A nanobody against a Prymnesium polylepis thioredoxin domain protein

The surface this nanobody covers is a helical stretch near the target's C-terminus, where hydrophobic and charged side chains mingle, together with neighboring strands. The target is a thioredoxin domain-containing protein from Prymnesium polylepis.

Target sequence: MPSDYQAGANVLDLLDVVRWNAGNTIHRPHSSRVVEVVSAAGLEKLLAQNRLVLVAFTTRWCSRCLTLSAEFDAASALLAAANPPVVLGSVNIDDPLNRQLTTRFAILSFPVGKIFHRGRFVGDFMGGSEAHEIVAEMLTIRDDLQLAETIEFREKDEL

Starting nanobody: QVQLQESGGGLVQPGGSLRLSCAASGSTSNIAIMGWYRQVPGKERELVATILAAGLTKFADSARGRFTISRGNAKNTVYLQMNNLKPEDTAVYYCWSVERGPRGIETWGQGTQVTVSS

All structures and binding effects here are computed predictions, not laboratory measurements. Residues are numbered sequentially along each chain, without an antibody numbering scheme. Each round mutates the baseline, the best nanobody so far.

In the binder's CDR2, L56 rests against target I115, V122, G123 and I141, while K58 touches target V122, hydrogen-bonds to H117 and lies near R118. True or false: together, L56V and K58Q change binding very little? False; predicted binding improves, and both mutations enter the baseline. V56 still meets V122 and I141, while Q58 only grazes target H117, L145 and A148. Removing a positive charge beside R118 may help, but this round cannot separate the two mutations.

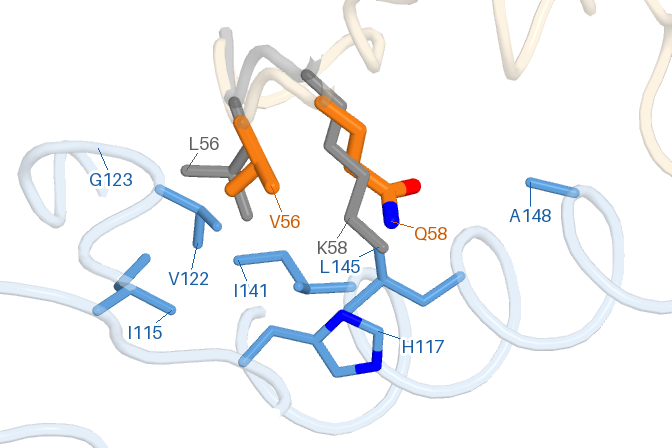
L56V and K58Q, with old side chains in gray, new ones in orange and target residues, including H117, V122 and I141, in blue. Dashes in these pictures mark polar contacts in a single prediction; the description keeps to bonds found in a majority of the models.

The backbone of R103, in CDR3, hydrogen-bonds to target R154. Does R103L improve binding, or is it a liability? It is a predicted liability, so arginine stays. Leucine makes no lasting contact with the target. A backbone bond needs no particular side chain, however, and its loss alone may not explain the result.

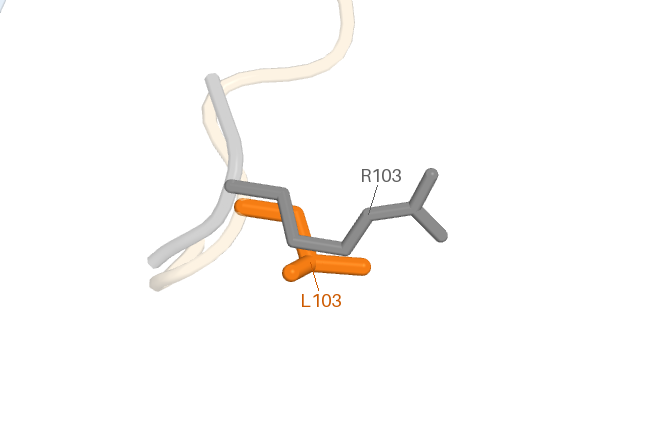
R103L, with no target residue near enough to draw.

G101, also in CDR3, only brushes target L147. Is binding gained or reduced with G101T? Neither; modelled binding is about the same, and the baseline keeps glycine. Threonine brushes L147 just as lightly, suggesting that its added side chain finds little to engage.

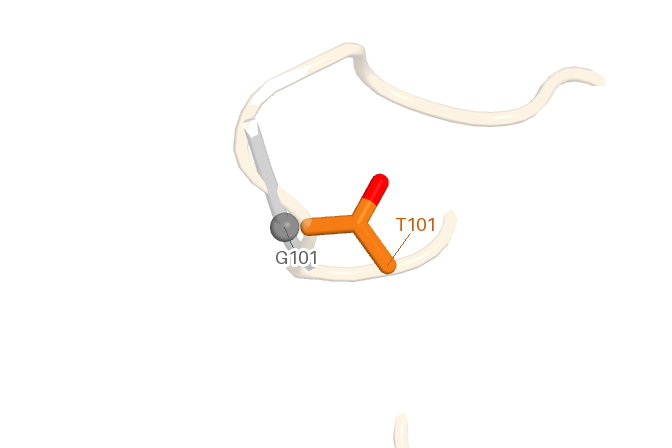
G101T, with no target residue within drawing distance.

Binder Q58 makes only glancing contact with target H117, L145 and A148. Can you tell whether Q58E compromises binding? It doesn't; it strengthens predicted binding and is carried forward. E58 hydrogen-bonds to target H117, forms a salt bridge with R118 and lies against V122. Glutamate is about the size of glutamine, so the likely advantage is its negative charge, which complements this basic patch.

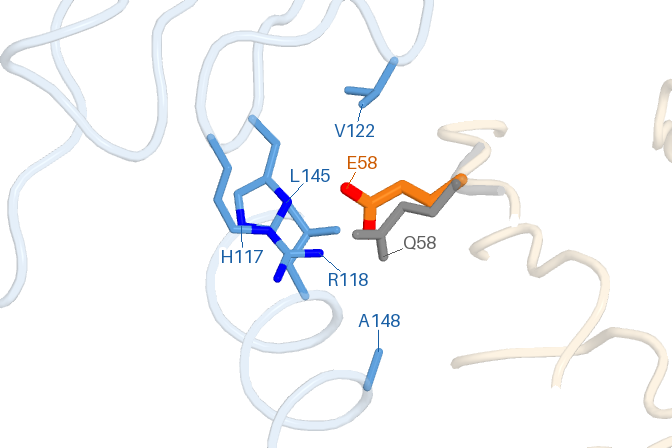
Q58E beside target H117, R118 and V122.

In CDR3, V98 sits against target L147 and I151, and R100 forms a salt bridge with target D144. True or false: V98T with R100Y makes little difference to binding? False; computed binding deteriorates sharply, and the pair is dropped. The variant cannot be placed reliably on the target, so its contacts are unknown. Losing the charge pair, putting a hydroxyl against hydrophobic residues, or both could be responsible.

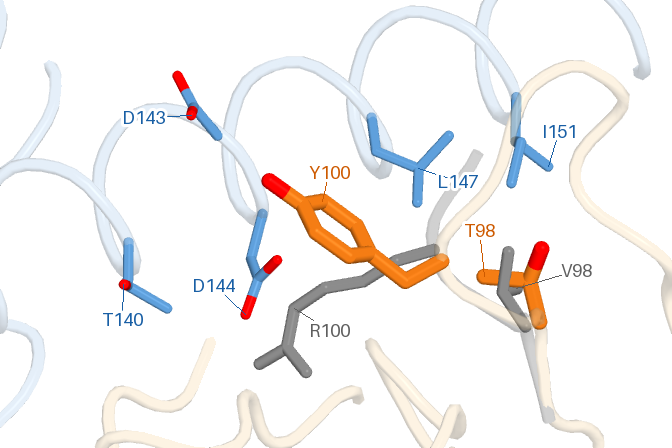
V98T and R100Y overlaid on the baseline pose, near target D144, L147 and I151.

A32 in CDR1 touches target D144, while L52 in CDR2 nestles against target I141, D144 and L145. Do A32V and L52K together improve binding, or are they a liability? They are a severe liability in the prediction, and neither is kept. No dependable binding arrangement emerges. Lysine may bring charge into a largely hydrophobic contact, and valine may crowd the helix, but their effects are entangled here.

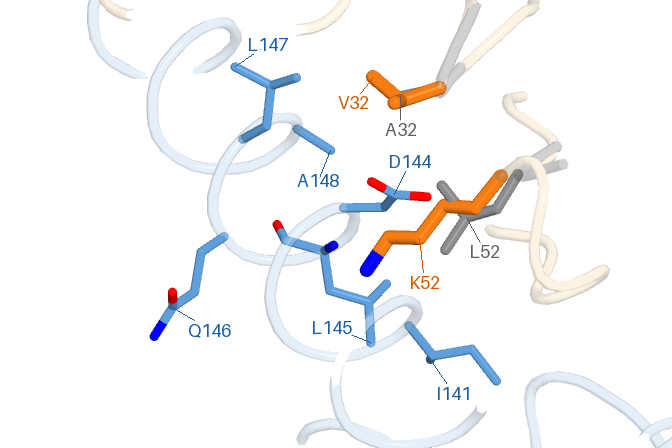
A32V and L52K laid onto the baseline pose, with target I141, D144 and L145.

Binder V56 touches target V122 and I141. Is binding gained or reduced with V56W? Predicted binding is reduced, and valine remains. Tryptophan reaches target I115, G123 and L145 as well and hydrogen-bonds to the V122 backbone, but the nanobody shifts. Binder Y37, L47 and E58 gain contacts with target R154, E155 and R120, respectively. Meanwhile, binder A54 leaves target I141, T57 loses its backbone bond to target V122, and E58 loses its hydrogen bond to target H117. The bulky ring seems to fit only by displacing its neighbors.

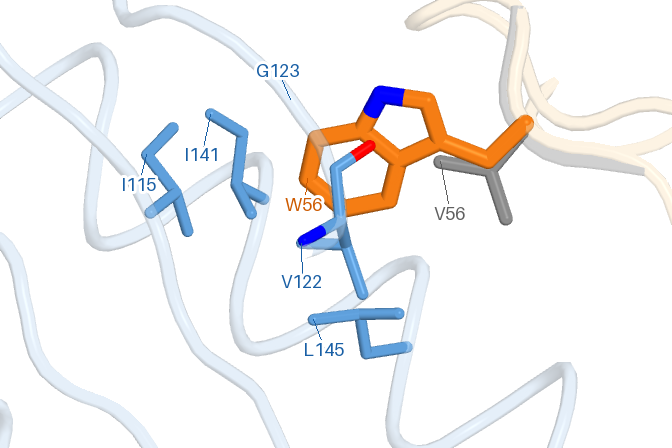
V56W among target I115, V122, G123, I141 and L145, with the old binder laid onto the new pose.

Binder V98 lies on target L147 and I151. Does V98A compromise binding? No, binding is expected to stay intact, though the baseline retains valine. Alanine scarcely reaches either residue, and the backbone bond from binder R103 to target R154 disappears. Neither that bond nor the full bulk of valine appears essential.

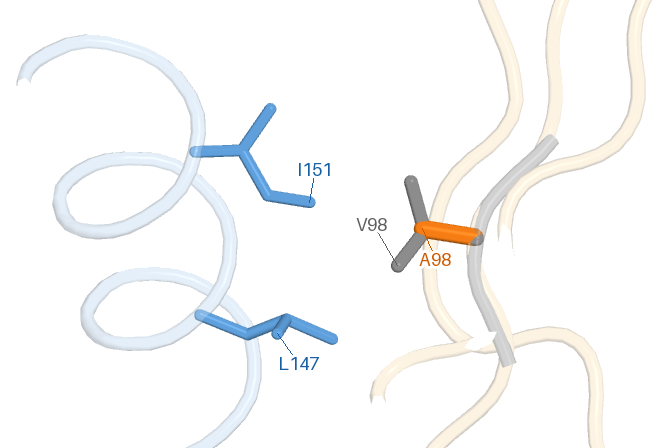
V98A facing target L147 and I151.

Binder L52 contacts target I141, D144 and L145. True or false: L52R alone changes binding very little? False; modelled binding deteriorates greatly, and leucine is retained. The prediction gives no trustworthy placement. Although arginine could in principle pair with D144, this site probably needs a compact hydrophobic side chain, which also fits the round containing L52K.

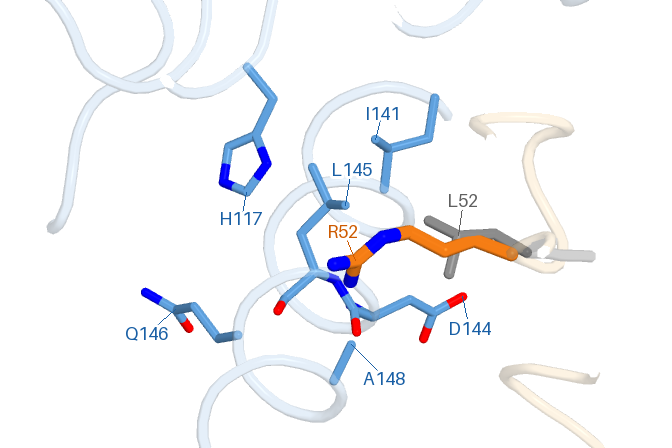
L52R superimposed on the baseline pose, near target I141, D144 and L145.

Binder R100 pairs its positive charge with target D144. Does R100M improve binding, or is it a liability? It is a major predicted liability and is discarded. The nanobody's position on the target becomes uncertain. Methionine is long and flexible like arginine but uncharged, which points to the salt bridge as the important feature. The same loss could account for the round containing R100Y.

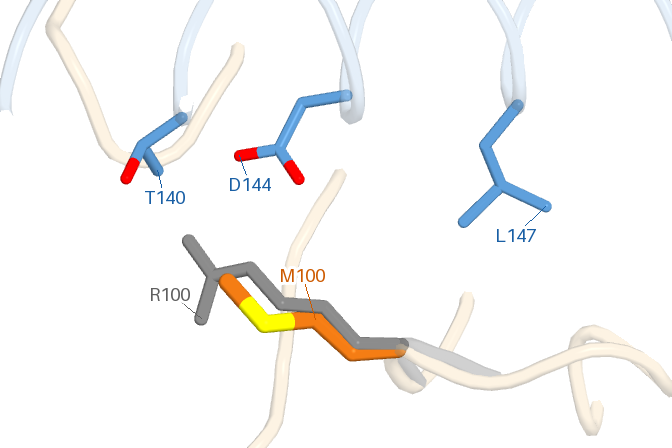
R100M placed on the baseline pose, beside target T140, D144 and L147.

G104 in CDR3 skims target L147, I151 and R154. Is binding gained or reduced with G104R? Neither; computed binding is essentially unchanged, and glycine stays. Arginine settles against L147, and binder E106 is no longer close to the like-charged target E155, but binder R103 loses its backbone bond to R154. These changes may cancel, or each may matter little.

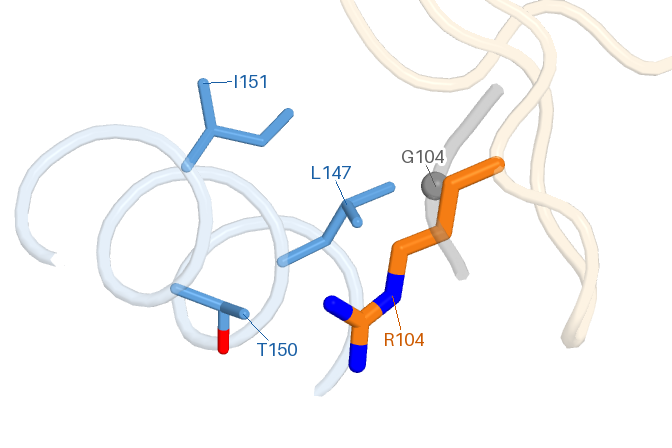
G104R next to target L147, T150 and I151.

Binder V56 spans target V122 and I141. Would you say that restoring the starting residue with V56L compromises binding? No, predicted binding holds, and the baseline continues with valine. Leucine regains target I115 and G123 without apparent benefit. Since the two residues seem interchangeable, the first round's gain probably comes from K58Q, although position 58 now holds glutamate.

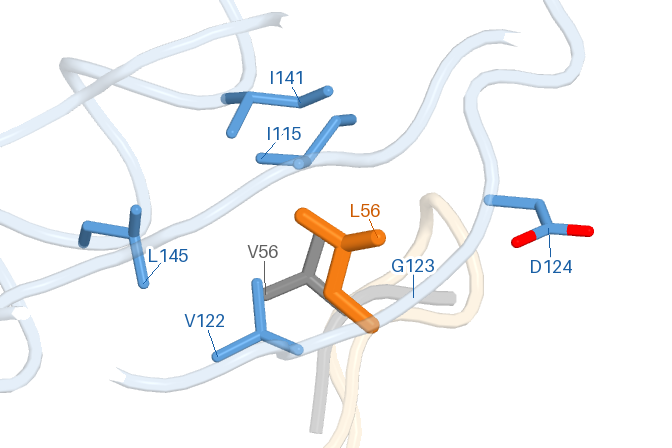
V56L with target I115, V122, G123 and I141.

In CDR2, T57 shares a backbone hydrogen bond with target V122, and E58 engages target H117, R118 and V122. True or false: T57I with E58L leaves binding much as it is? False; predicted binding falls steeply, and both are set aside. I57 preserves the backbone bond, but L58 trades glutamate's partners for target L145, and binder R64 loses contact with target R120. Losing glutamate's polar interactions is a plausible cause, though T57I may contribute.

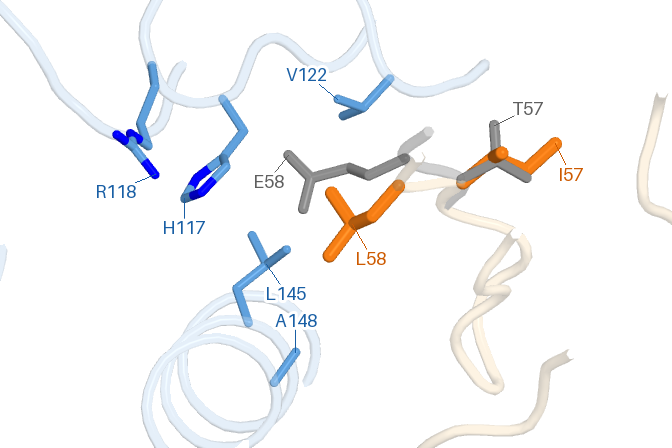
T57I and E58L near target H117, R118, V122 and L145.

I33 in CDR1 leans on target L147 and A148. Does I33V improve binding, or is it a liability? It improves modelled binding and joins the baseline. V33 touches target D144 and A148. Elsewhere, binder L47 meets target E152 and binder E58 settles against target H117, while binder R103 gives up its bond to target R154. The shorter side chain may let the nanobody seat itself more snugly.

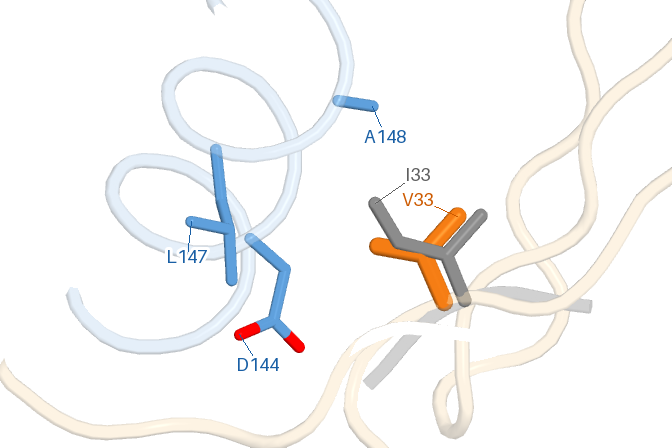
I33V beside target D144, L147 and A148.

Binder L52 covers target I141, D144 and L145, and binder V56 meets target V122 and I141. Is binding gained or reduced with L52F and V56T? Reduced, according to the prediction, so neither is adopted. F52 contacts D144, L145 and A148, while T56 keeps only V122. Binder R103 regains its bond to target R154, but V33 loses target D144 and A148, and Y37 loses its packing against target E155. Both mutated residues let go of I141, which may explain the decline, but neither can be singled out.

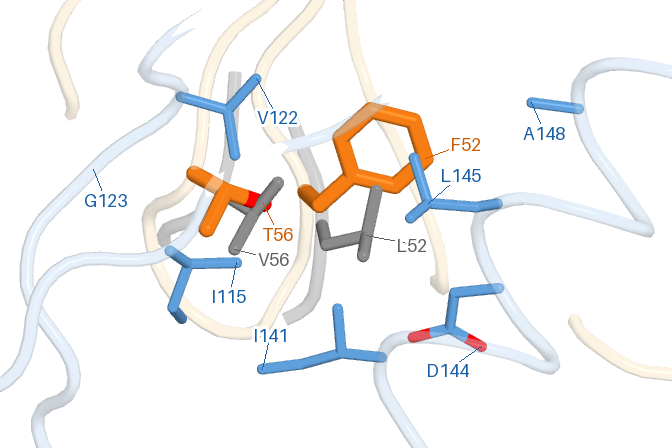
L52F and V56T among target V122, I141, D144, L145 and A148.

The best design carries I33V, L56V and K58E, the last reached by way of glutamine, and is predicted to bind far better than the starting nanobody.

Final sequence: QVQLQESGGGLVQPGGSLRLSCAASGSTSNIAVMGWYRQVPGKERELVATILAAGVTEFADSARGRFTISRGNAKNTVYLQMNNLKPEDTAVYYCWSVERGPRGIETWGQGTQVTVSS

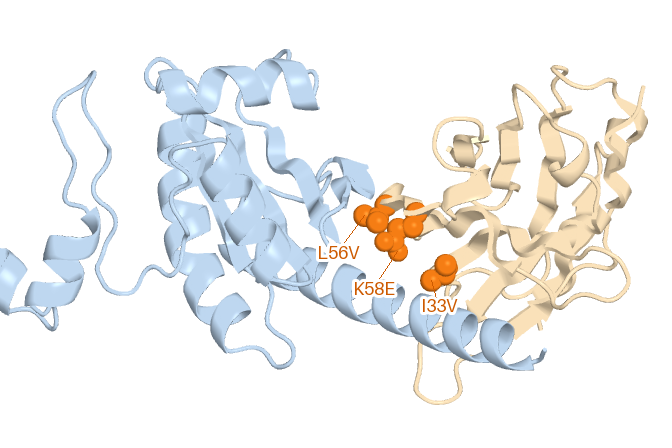
The whole final complex, with the target in pale blue, the binder in pale orange and side chains that differ from the start as orange spheres.

The predictions favor a binder that combines complementary charges with modestly sized hydrophobic side chains. Binder position 58 does best as glutamate, facing target H117 and R118, and position 100 as arginine, facing target D144. Leucine suits position 52, against target I141 and L145. Valine or leucine suits position 56, against target V122 and I141, and valine is preferred to isoleucine at position 33. Arginine is favored over leucine at position 103, for reasons the contacts leave unclear.

The final model also joins the backbones of binder T57 and target V122, sets binder W96 against target A148 and I151, and pairs binder D61 and E106 with target R120 and R154, respectively, though no round isolates these contacts. Binder positions 98, 101 and 104 tolerate the single mutations tried without predicted gain.

The predictions argue against a positive charge at binder position 52, a bulky ring at 56, and removing the charge of E58 or R100. They do not reward extra contact for its own sake: a side chain appears to serve best when it suits the local chemistry and lets its neighbors keep their hold.